Biochemist: The target is a pyridoxamine 5'-phosphate oxidase family protein from Streptomyces canus: MSRATVQLPAATRAFLARPHTAAFTTLRPDGTPHVTPVRFTFDAATGLVRVTTRAGTRKARNVLAGGPAARTALCQADGFRWVTLEGRAAVTDDPVRLAEAVRRYTDRYRAQPPAPLDLVVIEIAVDRVLSLNLR

The starting nanobody, numbered sequentially along its chain, is: QVKLQESGGGLVQPGGSLRLSCASSVPLFGINVIGWYRQAPGKQRELVAGISNIGRTEYADSVKGRFTISRDDAKNTVFLQMNSLTTEDTAVYYCNALTMRGGKANIYWGQGTQVTVSS

In silico complex, binder last:
Amino acid sequence: MSRATVQLPAATRAFLARPHTAAFTTLRPDGTPHVTPVRFTFDAATGLVRVTTRAGTRKARNVLAGGPAARTALCQADGFRWVTLEGRAAVTDDPVRLAEAVRRYTDRYRAQPPAPLDLVVIEIAVDRVLSLNLR
Amino acid sequence: QVKLQESGGGLVQPGGSLRLSCASSVPLFGINVIGWYRQAPGKQRELVAGISNIGRTEYADSVKGRFTISRDDAKNTVFLQMNSLTTEDTAVYYCNALTMRGGKANIYWGQGTQVTVSS
């Protein structure tokens, strides 16, 4: 199965297209969860979730500490409707990938993200989707 | 404020080449990233290639090995060399600039230039 074939029903895509925060879960080195609300973007064509943040944040450090096996989960909920996107994550400071994250954030939220000198993006390759009540 | 002017689009046969130019109203070293995006009818705008002010590049998988992004700082111009064109490359191509200064990101778009690869 190709990673590029994570396909979402139309109702799921419509729900995710609405600008909303989501609960983002990473694991600390000791295996305990860290959960905070984040803004994010999802590219259905590539299956990629992007979260911009600062390099020193707990969520960024957790993903870095987990290495290539770092699993994350991100849940957008609105009342009884929700979608959870799960996948392996990596952190990058590559300028071109940062610019793409900023562009997508701006398109979704109609505002620029904060752009501190230590801006990074957490990229999540989604490989599992859970949802309920989207119809 | 950054103004961007694309040029070099046109009609080309499959297998042919085109070179797009994006002229900037400001020196390129003041722009963190310049990218080429494209949008085909009925599709979402997608990143084709990007180049940073420190020389890092990124390419969409669909164009790797066929397209090359480059910059000429003296001319304040970024180029996209497009080789081995196919009909799937038909789109409006947009230049995009991102600046990051004082904790703020700003995004600027050009007007676009049409590339048509005839079947």

Structural biologist: Every structure and binding outcome here is computed, not measured.

Biochemist: Is the Ser52Leu mutant predicted to be better, worse or tied with the start?

Structural biologist: Far worse. The binder's Ser52, in CDR2, rests against the target's Pro95. With leucine, no reliable complex emerges, which suggests there is little room there.

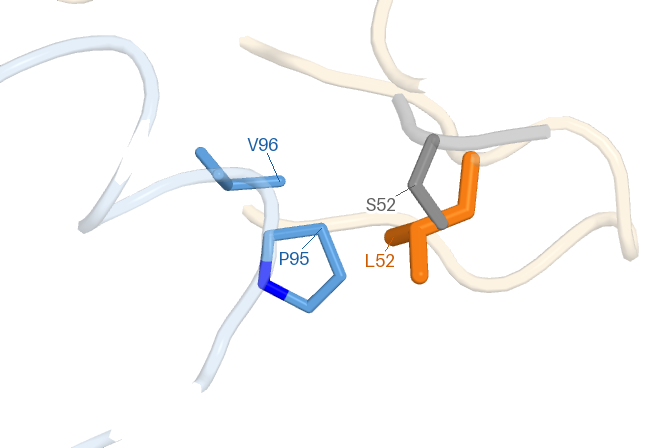
Ser52Leu beside the target's Pro95 and Val96, with the old side chain gray, the new one orange and target residues blue. The close-ups each come from a single predicted structure, whose polar contacts are dashed; only those that persist from model to model count as bonds in the text.

Biochemist: I can only afford mutants that improve binding. Does Gly103Asn qualify?

Structural biologist: It doesn't; predicted binding is flat. Either residue at this CDR3 position forms a backbone-to-backbone hydrogen bond with the target's Ala115, which needs no side chain. The binder's Met100 also loses touch with the target's Leu119.

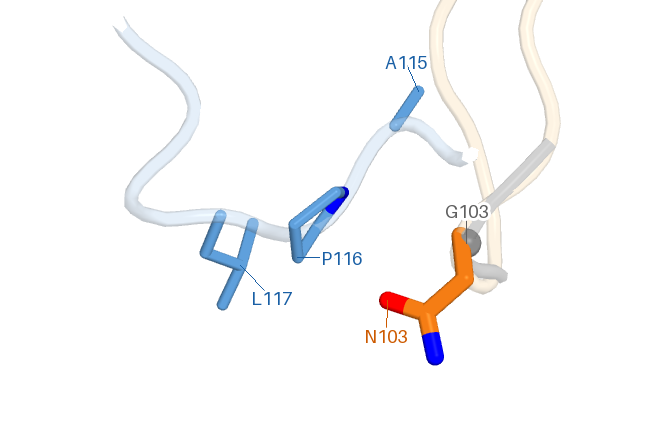
Gly103Asn near the target's Ala115, Pro116 and Leu117.

Biochemist: Does Ser52Thr with Ala105Ser gain or lose affinity?

Structural biologist: It loses a great deal of predicted affinity, and its placement becomes uncertain. Ala105, in CDR3, only grazes the target's Val102, Gln112 and Ala115. Threonine may crowd the target's Pro95, but the replacements can't be separated.

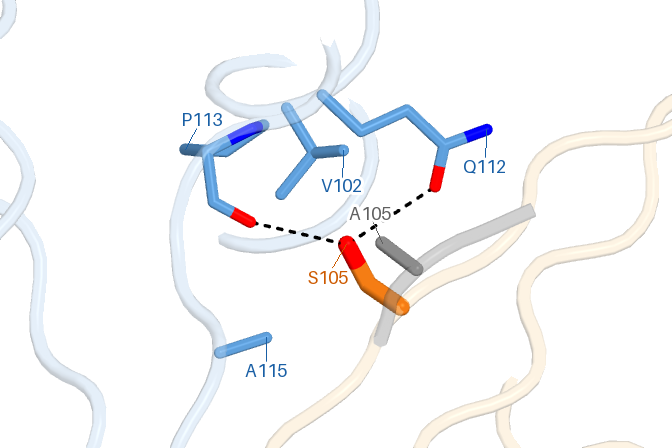
Ala105Ser near the target's Val102, Gln112, Pro113 and Ala115.

Biochemist: Does Ile107Phe strengthen the binder's hold?

Structural biologist: Yes, modelled binding strengthens, making this the running best. Isoleucine at this CDR3 position meets Val102, Arg103 and Thr106 on the target's helix. Phenylalanine gives up Thr106, but its flat ring plausibly covers the valine and the arginine's stem better.

Elsewhere, the binder's Tyr37 and Glu58 settle against the target's Glu100 and Asp94, respectively. The binder's Leu98 slips off Val102, and its Met100 leaves Ala115 and Leu119.

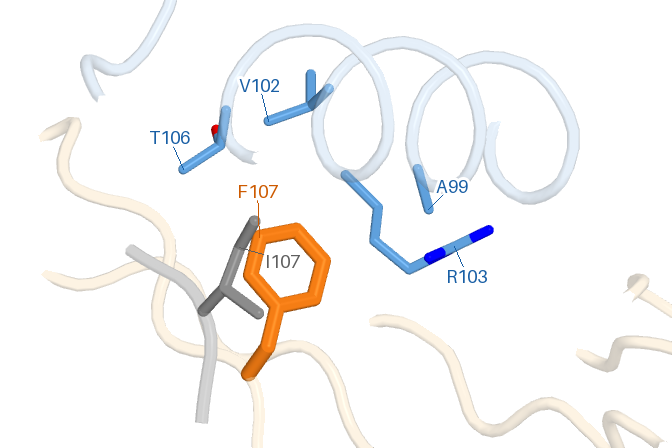
Ile107Phe beside the target's Ala99, Val102, Arg103 and Thr106.

Biochemist: Does Ser52Lys raise, lower or preserve binding?

Structural biologist: It lowers predicted binding sharply, leaving no dependable docking. The target's acidic Asp94 is nearby, but lysine is probably too long for serine's place against Pro95.

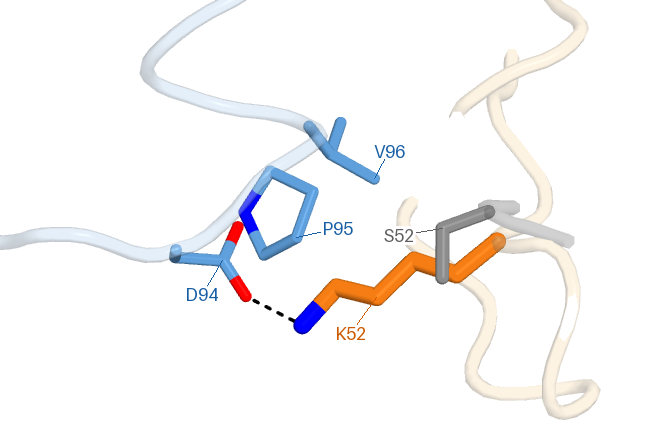
Ser52Lys near the target's Asp94, Pro95 and Val96.

Biochemist: Is Gly50Met a stronger or weaker binder than the running best?

Structural biologist: Much weaker in the prediction. Gly50, in CDR2, just brushes the target's Val96, and methionine leaves the complex unresolved. Having no side chain may be what lets the helix approach.

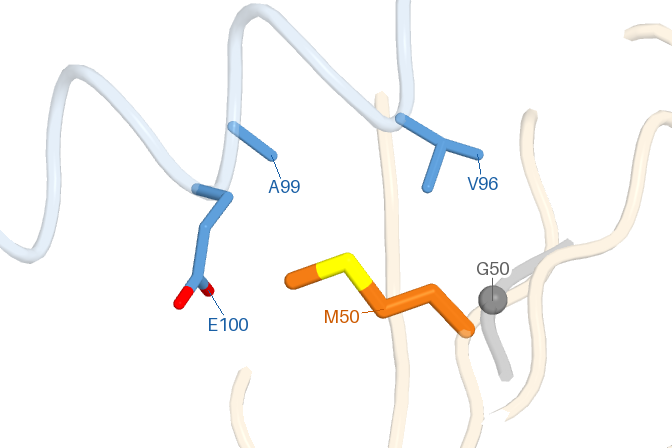
Gly50Met near the target's Val96, Ala99 and Glu100.

Biochemist: How would you tag Ser52Glu: better, worse or tie?

Structural biologist: Predicted far worse, with no trustworthy arrangement replacing serine's contact with the target's Pro95. Hydrophobic, positive and negative replacements all fare badly here, so I infer that size matters more than charge.

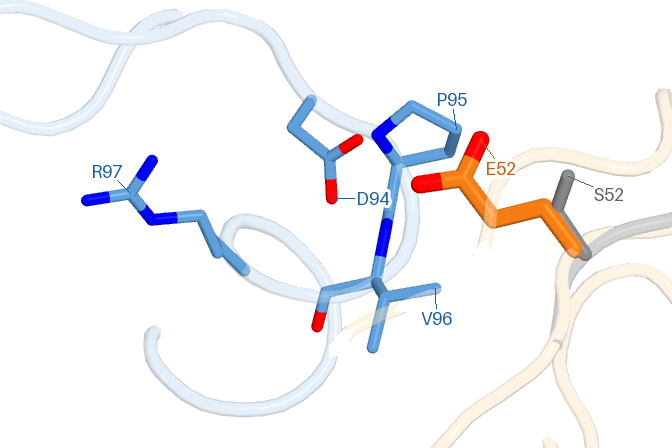
Ser52Glu, laid onto the earlier design's pose, near the target's Asp94, Pro95, Val96 and Arg97.

Biochemist: Does Glu58Asn with Ala105Thr earn a place in my budget?

Structural biologist: It doesn't; predicted binding plunges, and the binder has no settled position. Glu58, in CDR2, lies against the target's Asp94, Val96 and Arg97, while Ala105 has a backbone hydrogen bond with the target's Gln112. Asparagine removes a like charge near Asp94, but also any attraction to Arg97. Either replacement could be responsible.

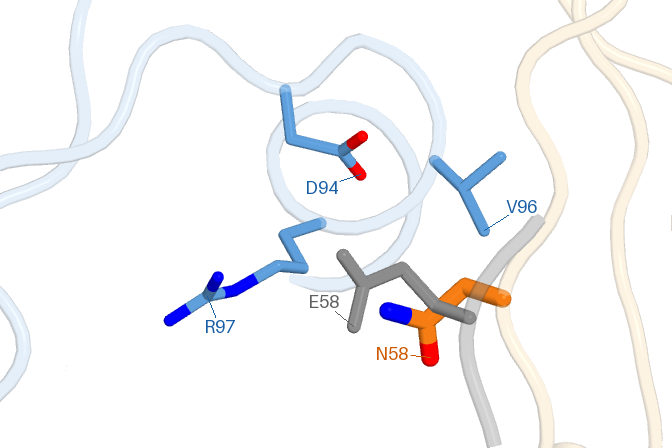
Glu58Asn near the target's Asp94, Val96 and Arg97.

Biochemist: Does Ala105Phe gain or lose affinity?

Structural biologist: It gains predicted affinity and becomes the running best, alongside Phe107. The backbone bond with the target's Gln112 survives, and the ring now nestles against Val102, Gln112 and Ala115, apparently filling a partly hydrophobic space between helix and loop. The binder's Ile54 also reaches the target's Pro95.

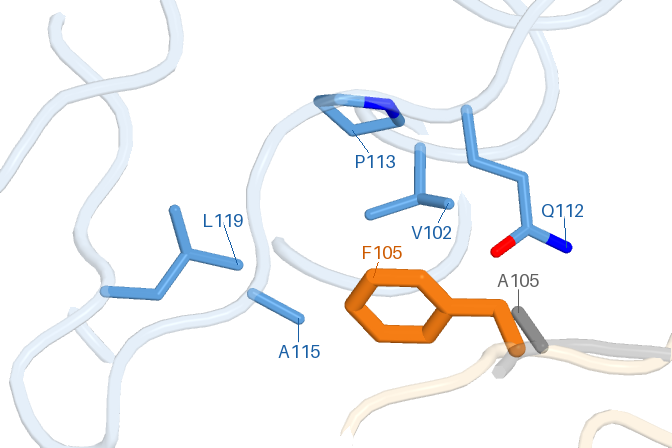
Ala105Phe among the target's Val102, Gln112, Pro113, Ala115 and Leu119.

Biochemist: Do Leu98Ala and Phe107Leu together tighten the binder's grip?

Structural biologist: No, modelled binding gets much weaker, with no convincing complex. In CDR3, Leu98 touches the target's Ala99, and Phe107 covers its Val102 and Arg103. Shrinking both probably strips hydrophobic cover from the helix, though I can't apportion the loss.

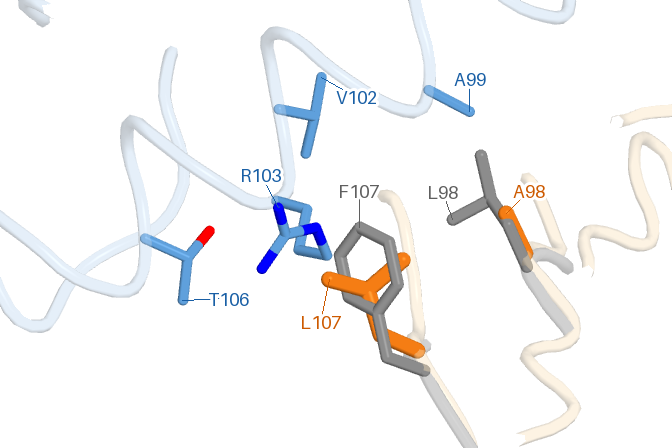
Leu98Ala and Phe107Leu near the target's Ala99, Val102, Arg103 and Thr106.

Biochemist: Does Asn106Gln move binding up, down or neither?

Structural biologist: Neither; predicted binding is preserved, and the running best stands. Asn106, in CDR3, makes no lasting contact, and the longer glutamine only skims the target's Gln112.

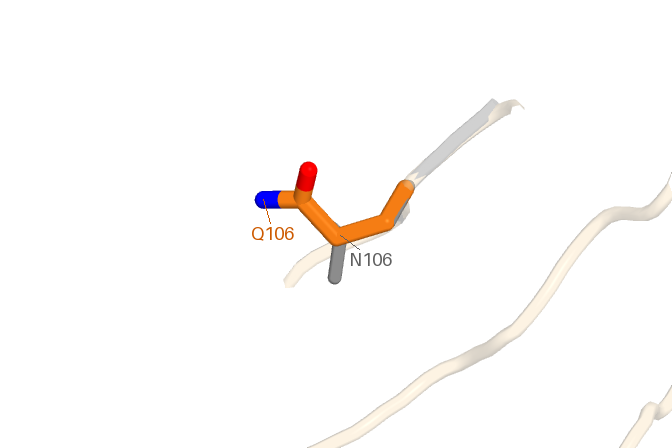
Asn106Gln, with no target residue close enough to be drawn.

Biochemist: Is Met100Arg stronger or weaker than the running best?

Structural biologist: Predicted to be about on par, so it isn't kept. Met100, in CDR3, now has no consistent partner. Arginine lies against the target's Ala115 and hydrogen-bonds to the backbone of Ala115 and Pro116, while the binder's Phe105 reaches the target's Leu119. The cost of immobilizing arginine and displacing water may cancel those gains.

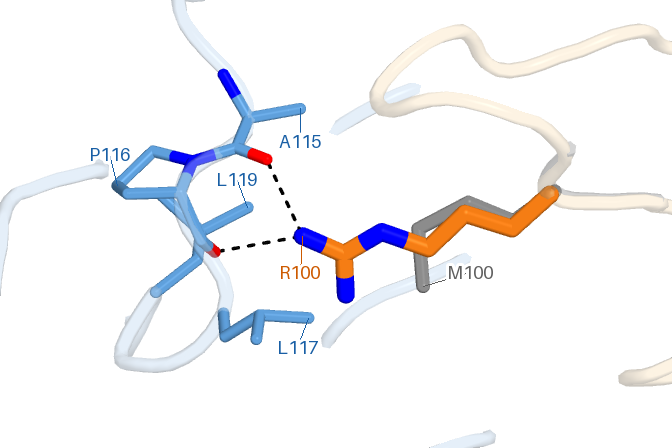
Met100Arg near the target's Ala115, Pro116, Leu117 and Leu119.

Biochemist: Better, worse or tie for Phe105Trp?

Structural biologist: Far worse, as computed. Tryptophan keeps phenylalanine's contacts and adds the target's Pro113, Pro114 and Leu119, although the binder's Ile54 leaves the target's Pro95. The contacts don't readily explain so large a drop; perhaps the bigger ring shifts the binder's seating.

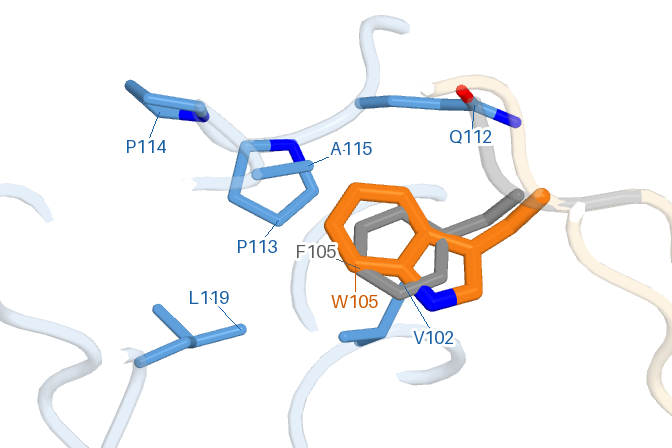
Phe105Trp among the target's Val102, Gln112, Pro113, Pro114, Ala115 and Leu119.

Biochemist: Is Phe105Ser worth paying for?

Structural biologist: No; predicted binding falls steeply. Serine retains the backbone bond with the target's Gln112 but loses the ring's packing against Val102, Gln112 and Ala115. The binder's Tyr37 also loses its packing with the target's Glu100. The backbone bond alone seems a poor substitute for filling this space.

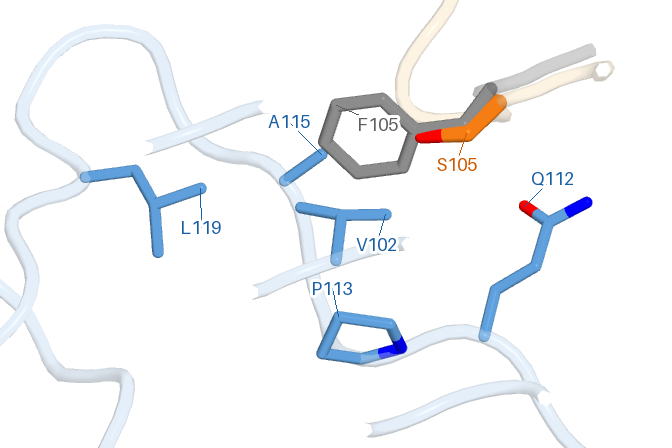
Phe105Ser near the target's Val102, Gln112, Pro113, Ala115 and Leu119.

Biochemist: What happens to affinity with Gly55Arg and Phe105Val together?

Structural biologist: Predicted affinity drops heavily. Position 55, in CDR2, stays clear of the target with either residue. Valine keeps the target's Val102 and Gln112, backbone bond included, but misses Ala115. Underfilling is plausible, though losing glycine's flexibility could also matter.

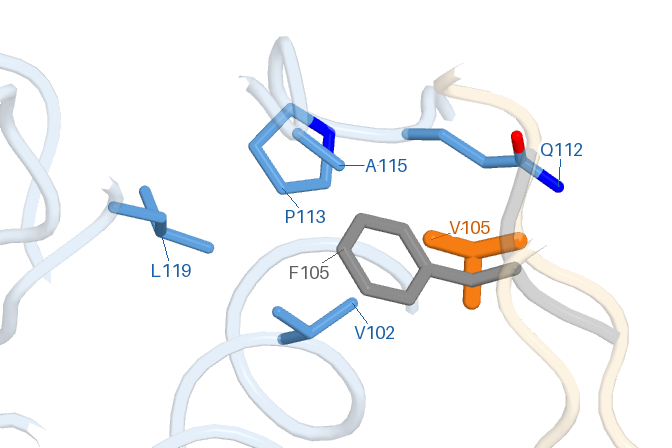
Phe105Val near the target's Val102, Gln112, Pro113, Ala115 and Leu119.

Biochemist: Does Leu98Phe with Met100Arg strengthen the hold?

Structural biologist: Yes, predicted binding strengthens, and both are kept. The binder's Phe98 spans the target's Ala99 and Val102, where leucine reaches only Ala99. Arg100 again touches the target's Ala115 and bonds to the backbone of Ala115 and Pro116, and Phe105 extends to Pro113 and Leu119. Since Met100Arg alone ties, Phe98 probably drives the gain, though it may need the arginine.

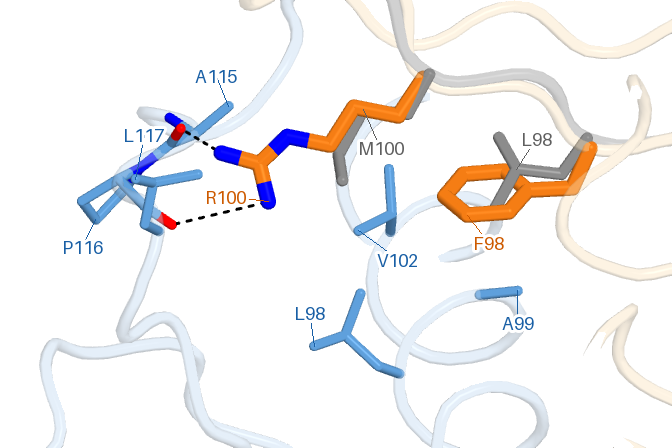
The binder's Leu98Phe and Met100Arg near the target's Leu98, Ala99, Val102, Ala115, Pro116 and Leu117.

Biochemist: Which design is best overall?

Structural biologist: That one, carrying Leu98Phe, Met100Arg, Ala105Phe and Ile107Phe. It is predicted to bind far better than the start, with a confidently modelled interface: QVKLQESGGGLVQPGGSLRLSCASSVPLFGINVIGWYRQAPGKQRELVAGISNIGRTEYADSVKGRFTISRDDAKNTVFLQMNSLTTEDTAVYYCNAFTRRGGKFNFYWGQGTQVTVSS

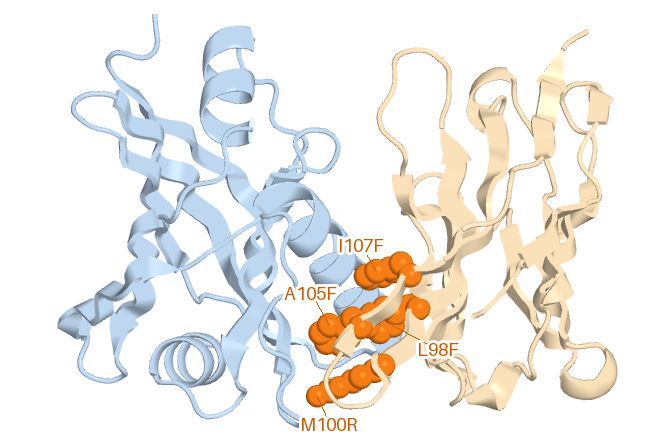
The whole final complex, with the target pale blue, the binder pale orange and side chains that differ from the start as orange spheres.

Biochemist: So what does this target want from a binder?

Structural biologist: The predictions favor phenylalanines at binder positions 98, 105 and 107, gathered around the target's Val102, with Phe105 bridging to the loop from Gln112 to Ala115. Arg100 suits that loop's backbone but brings no clear gain alone.

Along the helix, the binder's Val33, Ile54 and Arg56 meet the target's Pro95, Tyr37 hydrogen-bonds to Glu100 and Arg103, and Trp109 rests against Arg103. The binder's Arg56 and Glu58 form salt bridges with the target's Asp94 and Arg97, respectively. These roles come from the modelled structure, without isolated replacements to test them.

The predictions also favor keeping the binder's Gly50 and Ser52 small. Avoid bulk at either, tryptophan or serine at 105, and shrinking 98 and 107 together. Extra contacts help only when the side chain fits.